# Designing a minibinder against a Psychrobacter DUF1871 protein

The target is a DUF1871 domain-containing protein from Psychrobacter.

Target sequence: MTNEIDINLYISIAEALHYKWDPIGISDIPRSIGEYDSYVPELYELICQNADGEVIFDYLWEIEVKHMGCDGNRAATLAFVDYLKEITKV

Starting binder: MEAFRKALEKFAKIVKNKGLSKKEKEEVAEEISKEFKKEVKEEGITAKDVDLDELSEIVNEIAKEYGVSPLDIAKALYMMLRIAFNFRYFAQ

The predicted pose of the binder on its target:
């Protein structure tokens, strides 16, 4: 249970998904910016719970492959997990 | 900052204890965001007036007051920022 929320952190995660990860390749389409919004809350919780990179990877992989129908880019997603953990160190 | 509080309270009141789906909550947030955009334009509020630390406090206060998930409130707030200000102010 997340008792209090840090909007700075929330926004950092949301923008990272769209501008850094962007597995669909839609970051250059202005009206597409909200495409990843539905995934931010759970990712925020995983990060706040200090989940292992493997857990975060599995969640992102499910989004990329199952929800979005991509073939998946394992190396890019692994690199993004490292990026997420680096920008969210508090 | 009163405009943010007013809009988020409206969101919380609408979604409180109604069992809305994720999609339904997103639709409510989008409608409120469009209303919020009009209000901030009329009042001359810009992205430089946004204080994310104060917004964090407002989100947490409203979540506690209305018994709504702070993550639901945060998601609505982010949508408001995107729609009203084309917010990319702190992504770097």
């Amino acid at each position: 249970m997340t008792n209090e929320i840090d909007i700075n952190l929330y926004i950092s995660i949301a923008e990272a998904l769209h501008y850094k990860w962007d597995p669909i390749g839609i970051s250059d389409i202005p009206r597409s910016i909200g495409e990843y919004d539905s995934y931010v809350p759970e990712l925020y919780e995983l990060i706040c719970q200090n989940a292992d990179g493997e857990v975060i990877f599995d969640y992102l992989w499910e989004i990329e492959v199952k929800h979005m129908g991509c073939d998946g880019n394992r190396a890019a997603t692994l690199a993004f997990v490292d990026y997420l953990k680096e920008i969210t160190k508090v | 900052m009163e405009a943010f509080r007013k809009a988020l309270e409206k969101f919380a009141k609408i979604v409180k204890n109604k069992g809305l789906s994720k999609k339904e909550k997103e639709e409510v947030a989008e409608e409120i965001s469009k209303e919020f955009k009009k209000e901030v334009k009329e009042e001359g509020i810009t992205a430089k007036d946004v204080d994310l630390d104060e917004l964090s406090e407002i989100v947490n206060e409203i979540a506690k007051e209305y018994g709504v998930s702070p993550l639901d409130i945060a998601k609505a707030l982010y949508m408001m920022l995107r729609i009203a200000f084309n917010f990319r102010y702190f992504a770097q």

All structures and outcomes here come from computer predictions assessed at the binding interface, and none has been measured.

## Helices 3 and 4

The first design makes the swap L55F in binder helix 3, where the leucine only grazes target I7. It scores level with the start, so L55 stays. The phenylalanine does rest against I7, but binder S56, V59 and L77 already cover that residue, so more contact probably adds little.

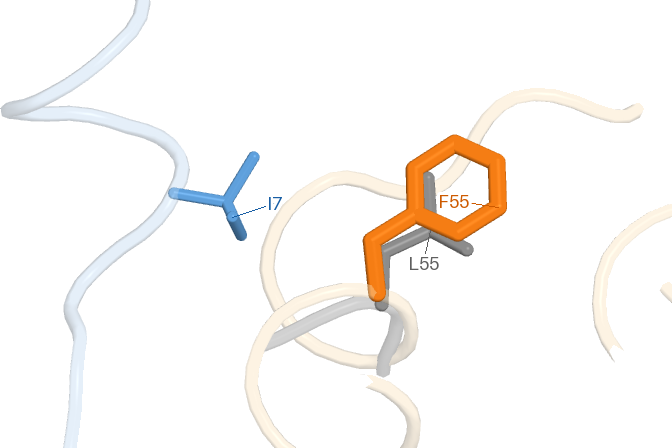
L55F beside target I7, with the old side chain gray, the new one orange and target residues blue. Dashes in these pictures mark polar contacts in a single prediction; a bond that most other predictions lack is treated as absent in the text.

Next come S56T, L71W and Y78K together. S56 touches target I7 and hydrogen-bonds to its backbone. In helix 4, L71 lies against target I5, Y10, P41, Y44 and E45, and Y78 against Y10, I11, A14 and D37. The combination is predicted to improve binding and becomes the best design so far. T56 keeps the serine's contacts, W71 trades E45 for T2, and K78 forms a salt bridge with D37 as binder R82 loses its own. A broader ring and a well-placed charge could both help, but their effects cannot be separated here.

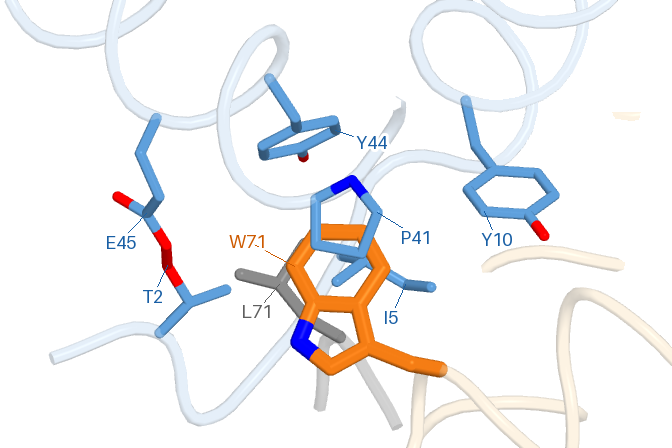
L71W among target T2, I5, Y10, P41, Y44 and E45.

The following design tries D53R, A74V and K75E. D53 hydrogen-bonds to target N8, A74 touches Y10, and K75 lies against D37. It scores far below the best design so far and is dropped. The binder shifts: R53 finds no lasting partner, V74 reaches I5, E75 hydrogen-bonds to Y10, and binder V59 and L77 leave I7. Repulsion near the acidic D37, crowding at 74 or the lost bond to N8 could each contribute.

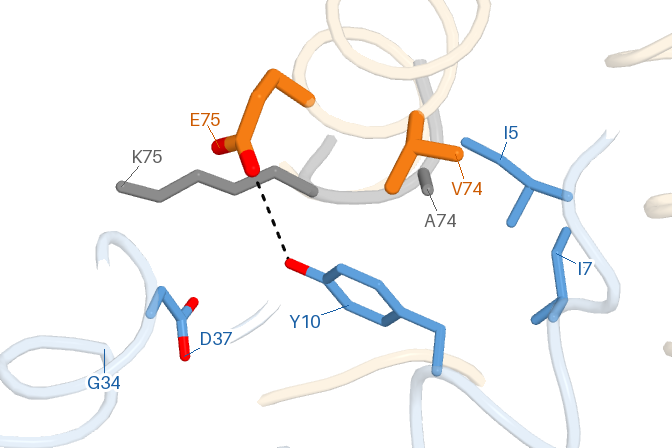
A74V and K75E with target I5, I7, Y10, G34 and D37.

L52W enlarges a helix 3 leucine that touches target N8. This is predicted to impair binding, so the leucine stays. The tryptophan also reaches I7 and I11, but binder D53 loses its hydrogen bond to N8 and T56 its packing against I7. The ring seems to gain contacts at its neighbours' expense.

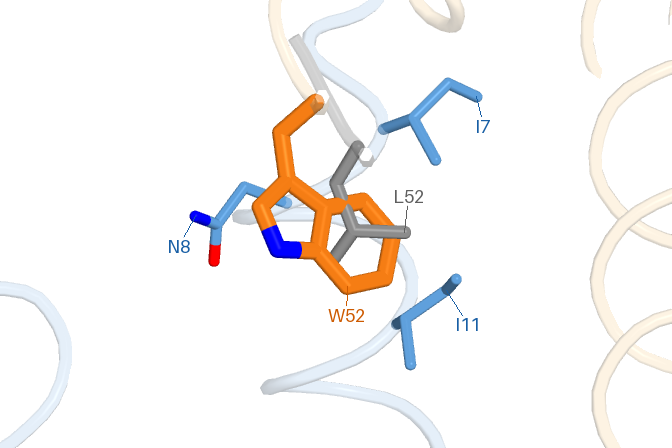
L52W next to target I7, N8 and I11.

K78F replaces the lysine that runs along target Y10 and A14 and pairs with D37. The design scores below the best so far, and K78 is retained. The phenylalanine touches A14 and E15, giving up both Y10 and the salt bridge. This site appears to suit a greasy stem with a charged tip better than a plain ring.

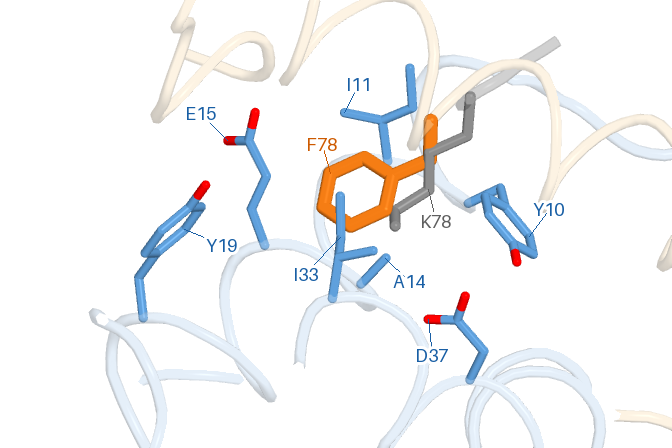
K78F with target Y10, I11, A14, E15, Y19, I33 and D37.

## The patches around target I7, Y10, Y19 and I33

L55V, V59L and R88I are tried as a group. L55 skims target I7, V59 sits against it, and R88, in the binder's C-terminal loop, leans on target Y19. Predicted binding is essentially unchanged, and none is adopted. V55 has no stable contact, while L59 and I88 keep their partners. Binder K75 gains a salt bridge to D37 and D53 loses its bond to N8, so gains and losses may cancel.

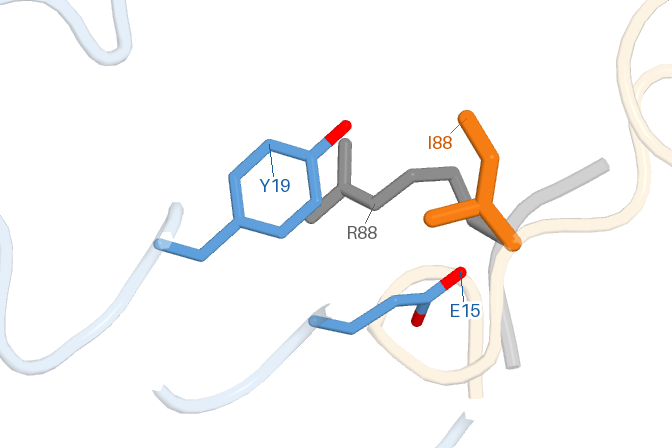
R88I near target E15 and Y19.

W71F shrinks the ring that sits among target T2, I5, Y10, P41 and Y44. The result ties with the best design so far, which keeps its tryptophan. Phenylalanine reaches all the same residues, suggesting that this patch needs a sizeable hydrophobic group but nothing unique to tryptophan.

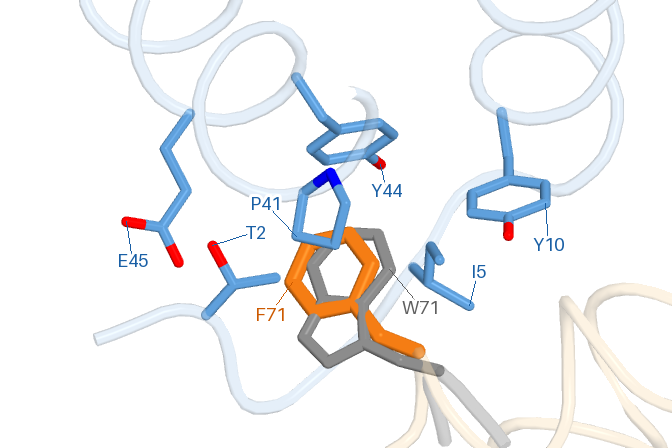
W71F among target T2, I5, Y10, P41, Y44 and E45.

R82W changes a helix 4 arginine that lies against target I33. It scores above the best design so far and takes its place. W82 also rests on I33, while binder K75 gains a salt bridge to D37 and K78 packs against that aspartate. The arginine had already lost its own salt bridge, and a broad ring is plausibly a better cover for isoleucine than a charged chain.

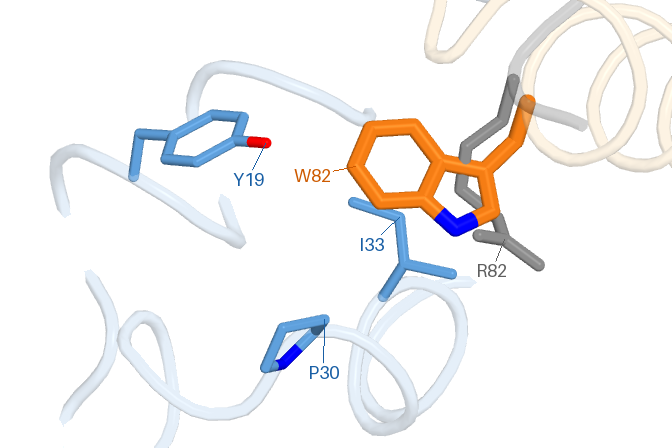
R82W with target Y19, P30 and I33.

## The C-terminal loop and the central contacts

A74L, F87H and F90N come next. Binder A74 touches target Y10 and binder F87 touches I11. F90 lies against target S12, E15 and I87, with a backbone hydrogen bond to E15. The set is predicted to impair binding severely and is discarded. L74 adds I5 and I7, but H87 and N90 hold on to nothing, and helix 3 loses its hydrogen bonds to target I5, I7 and N8. The polar loop residues may shed useful packing, or the leucine may wedge the chains apart.

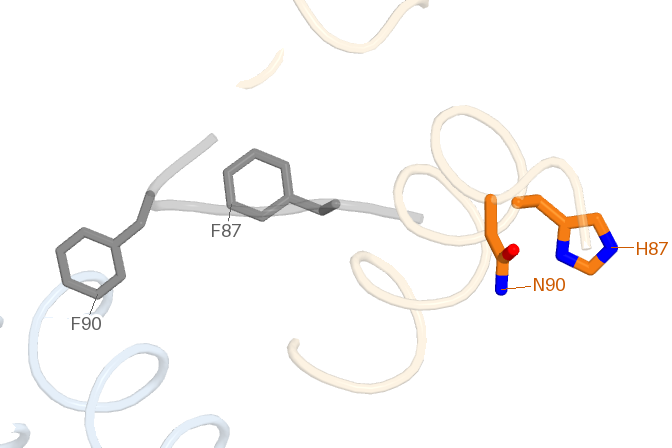
F90N and F87H, with the old binder laid onto the new pose and no target residue close enough to draw.

N60Y replaces a helix 3 asparagine that touches target E4 and hydrogen-bonds to the backbone of I5. The design falls far below the best so far, so N60 remains. The binder can no longer be placed reliably, leaving no new contacts to interpret. A compact amide suits an exposed backbone, and tyrosine is probably too long to make the same bond.

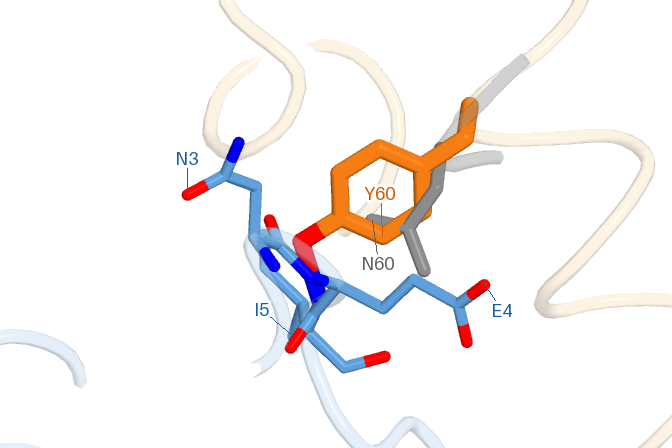
N60Y beside target N3, E4 and I5.

K78T shortens the lysine that contacts target Y10 and A14 and bridges to D37. Predicted binding is much weaker, and the swap is rejected. The threonine merely brushes Y10 and I11, and binder K75 loses its salt bridge too. Threonine lacks both reach and charge, and its branched side chain is also less comfortable in a helix.

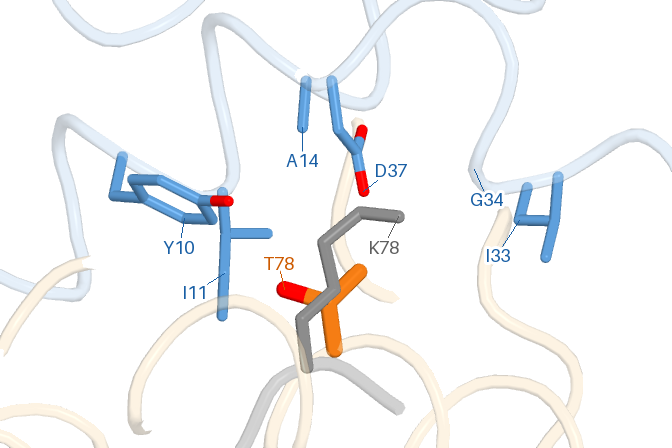
K78T with target Y10, I11, A14, I33, G34 and D37.

R88L alters the loop arginine, which now forms a salt bridge with target E15 as well as leaning on Y19. It scores about the same as the best design so far, and R88 is kept. Leucine holds Y19 without the bridge, so that charge pair looks dispensable.

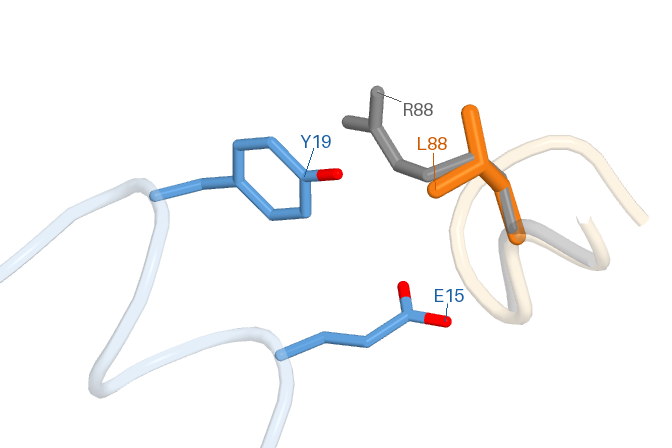
R88L near target E15 and Y19.

## Helix 4 against target I5 and Y10

P70L, A74L and L77F enlarge binder residues that touch target I5, Y10 and I7, respectively. Together they are predicted to impair binding heavily, and all are set aside. The prediction gives no trustworthy placement of the binder. Overfilling a snug face is a reasonable guess: every design that enlarges A74 fares badly, though always alongside other swaps.

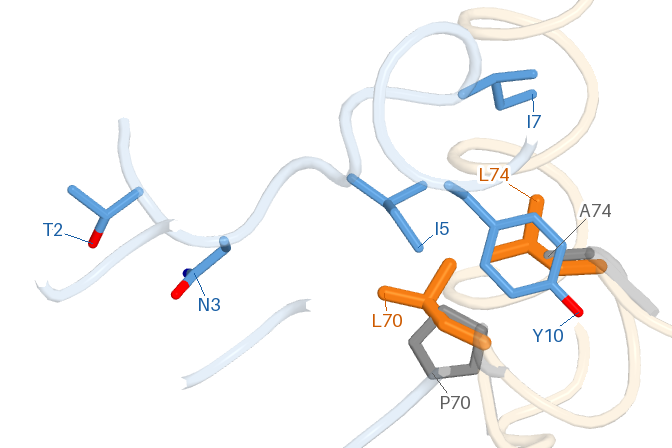
A74L and P70L with target T2, N3, I5, I7 and Y10.

W71D puts an acid in place of the ring contacting target T2, I5, Y10, P41 and Y44. It scores far below the best design so far, so W71 stays. The aspartate only just reaches I5, Y10 and P41, while binder K75 lets go of D37 and K78 of Y10. Since phenylalanine is tolerated here, the likely trouble is lost hydrophobic bulk plus a charge on a largely nonpolar patch.

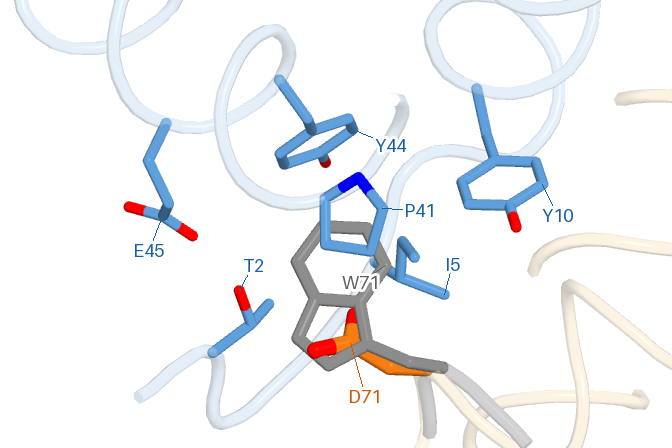
W71D among target T2, I5, Y10, P41, Y44 and E45.

## Around target E15, Y19 and D37

F90I changes the loop residue that lies against target S12, E15 and I87 and bonds to E15 through its backbone. The swap is predicted to improve binding, making this the best design so far. I90 keeps S12, E15 and the backbone bond, and touches A16 instead of I87. Binder Y89 gains a hydrogen bond to N8 and L52 regains I11, although R88 loses its salt bridge. The smaller side chain may let the loop settle better against the target helix.

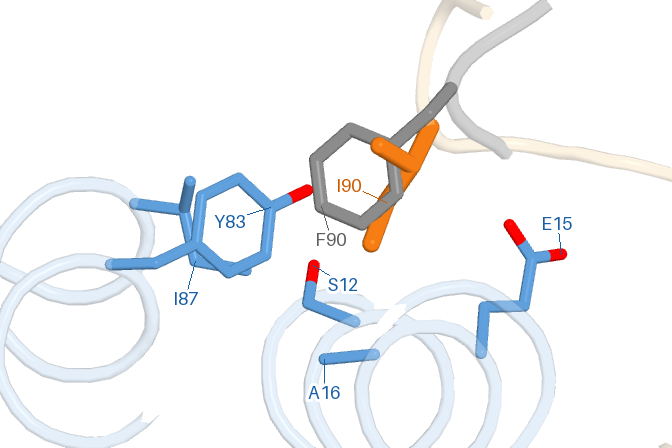
F90I with target S12, E15, A16, Y83 and I87.

Another design combines N60Y, K78R and R88L. N60 touches target E4 and bonds to the I5 backbone, K78 contacts Y10, A14 and D37, and R88 leans on Y19. It scores far below the best so far and is not carried forward. R78 keeps the D37 salt bridge and adds a hydrogen bond to the I33 backbone, and L88 holds Y19, but Y60 loses the bond to I5. Given the earlier single swaps, N60Y is the main suspect, which leaves the value of K78R open.

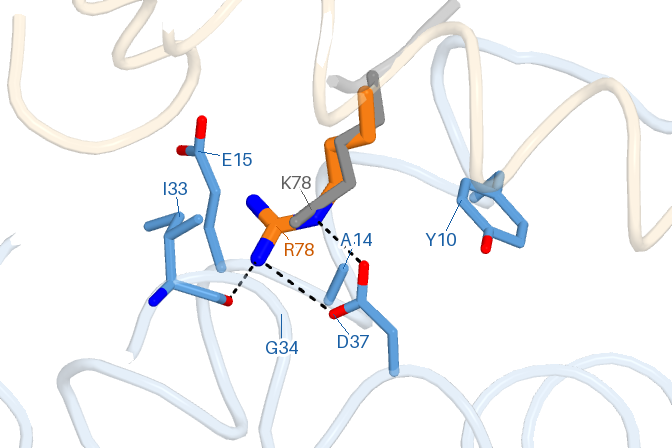
K78R with target Y10, A14, E15, I33, G34 and D37.

R88D reverses the charge of the loop residue resting on target Y19. A large loss of binding is predicted, so the arginine stays. D88 still touches Y19, but binder L52 and F87 leave I11, and Y89 loses its bond to N8. Because leucine is tolerated, the likely problem is a short, negative side chain near target E15, more than the missing positive charge.

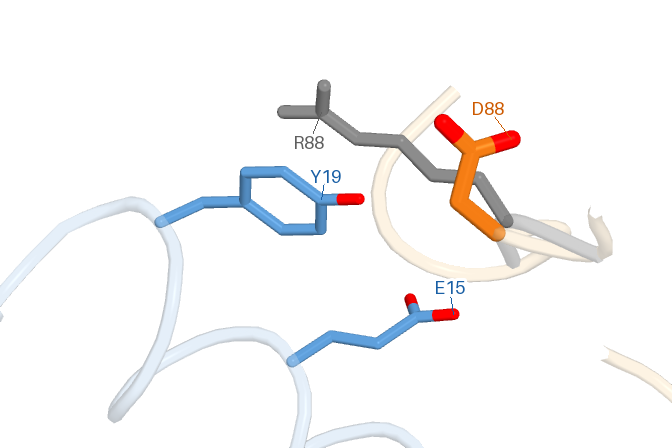
R88D near target E15 and Y19.

## What this target wants from a binder

The best design overall carries S56T, L71W, Y78K, R82W and F90I. It scores far above the start, and its interface is predicted with confidence.

Final binder: MEAFRKALEKFAKIVKNKGLSKKEKEEVAEEISKEFKKEVKEEGITAKDVDLDELTEIVNEIAKEYGVSPWDIAKALKMMLWIAFNFRYIAQ

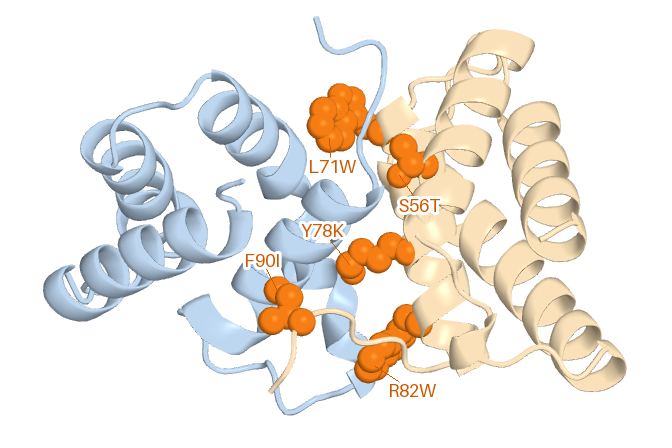
The final complex, with the target pale blue, the binder pale orange and the side chains that differ from the start as orange spheres.

On helix 4, the predictions favor an aromatic ring at binder position 71, filling the patch around target I5, Y10, P41 and Y44, and tryptophan at 82 over target P30 and I33. Between them they favor lysine at 78, lying along target Y10 and A14 and pairing with D37, with binder K75 in support. Keeping position 74 small looks safest.

On helix 3, they favor asparagine at 60 for the backbone of target I5. Binder T56 and D53 add hydrogen bonds to target I7 and N8, though neither is tested alone. In the loop, isoleucine is preferred to phenylalanine at 90, binder F87 covers target I11, and either arginine or an aliphatic residue at 88 can rest on target Y19.

The predictions argue against aspartate at 71 or 88, threonine or phenylalanine at 78, tyrosine at 60 and tryptophan at 52. Extra bulk tends to disappoint when it displaces the hydrogen bonds that helix 3 makes to the target.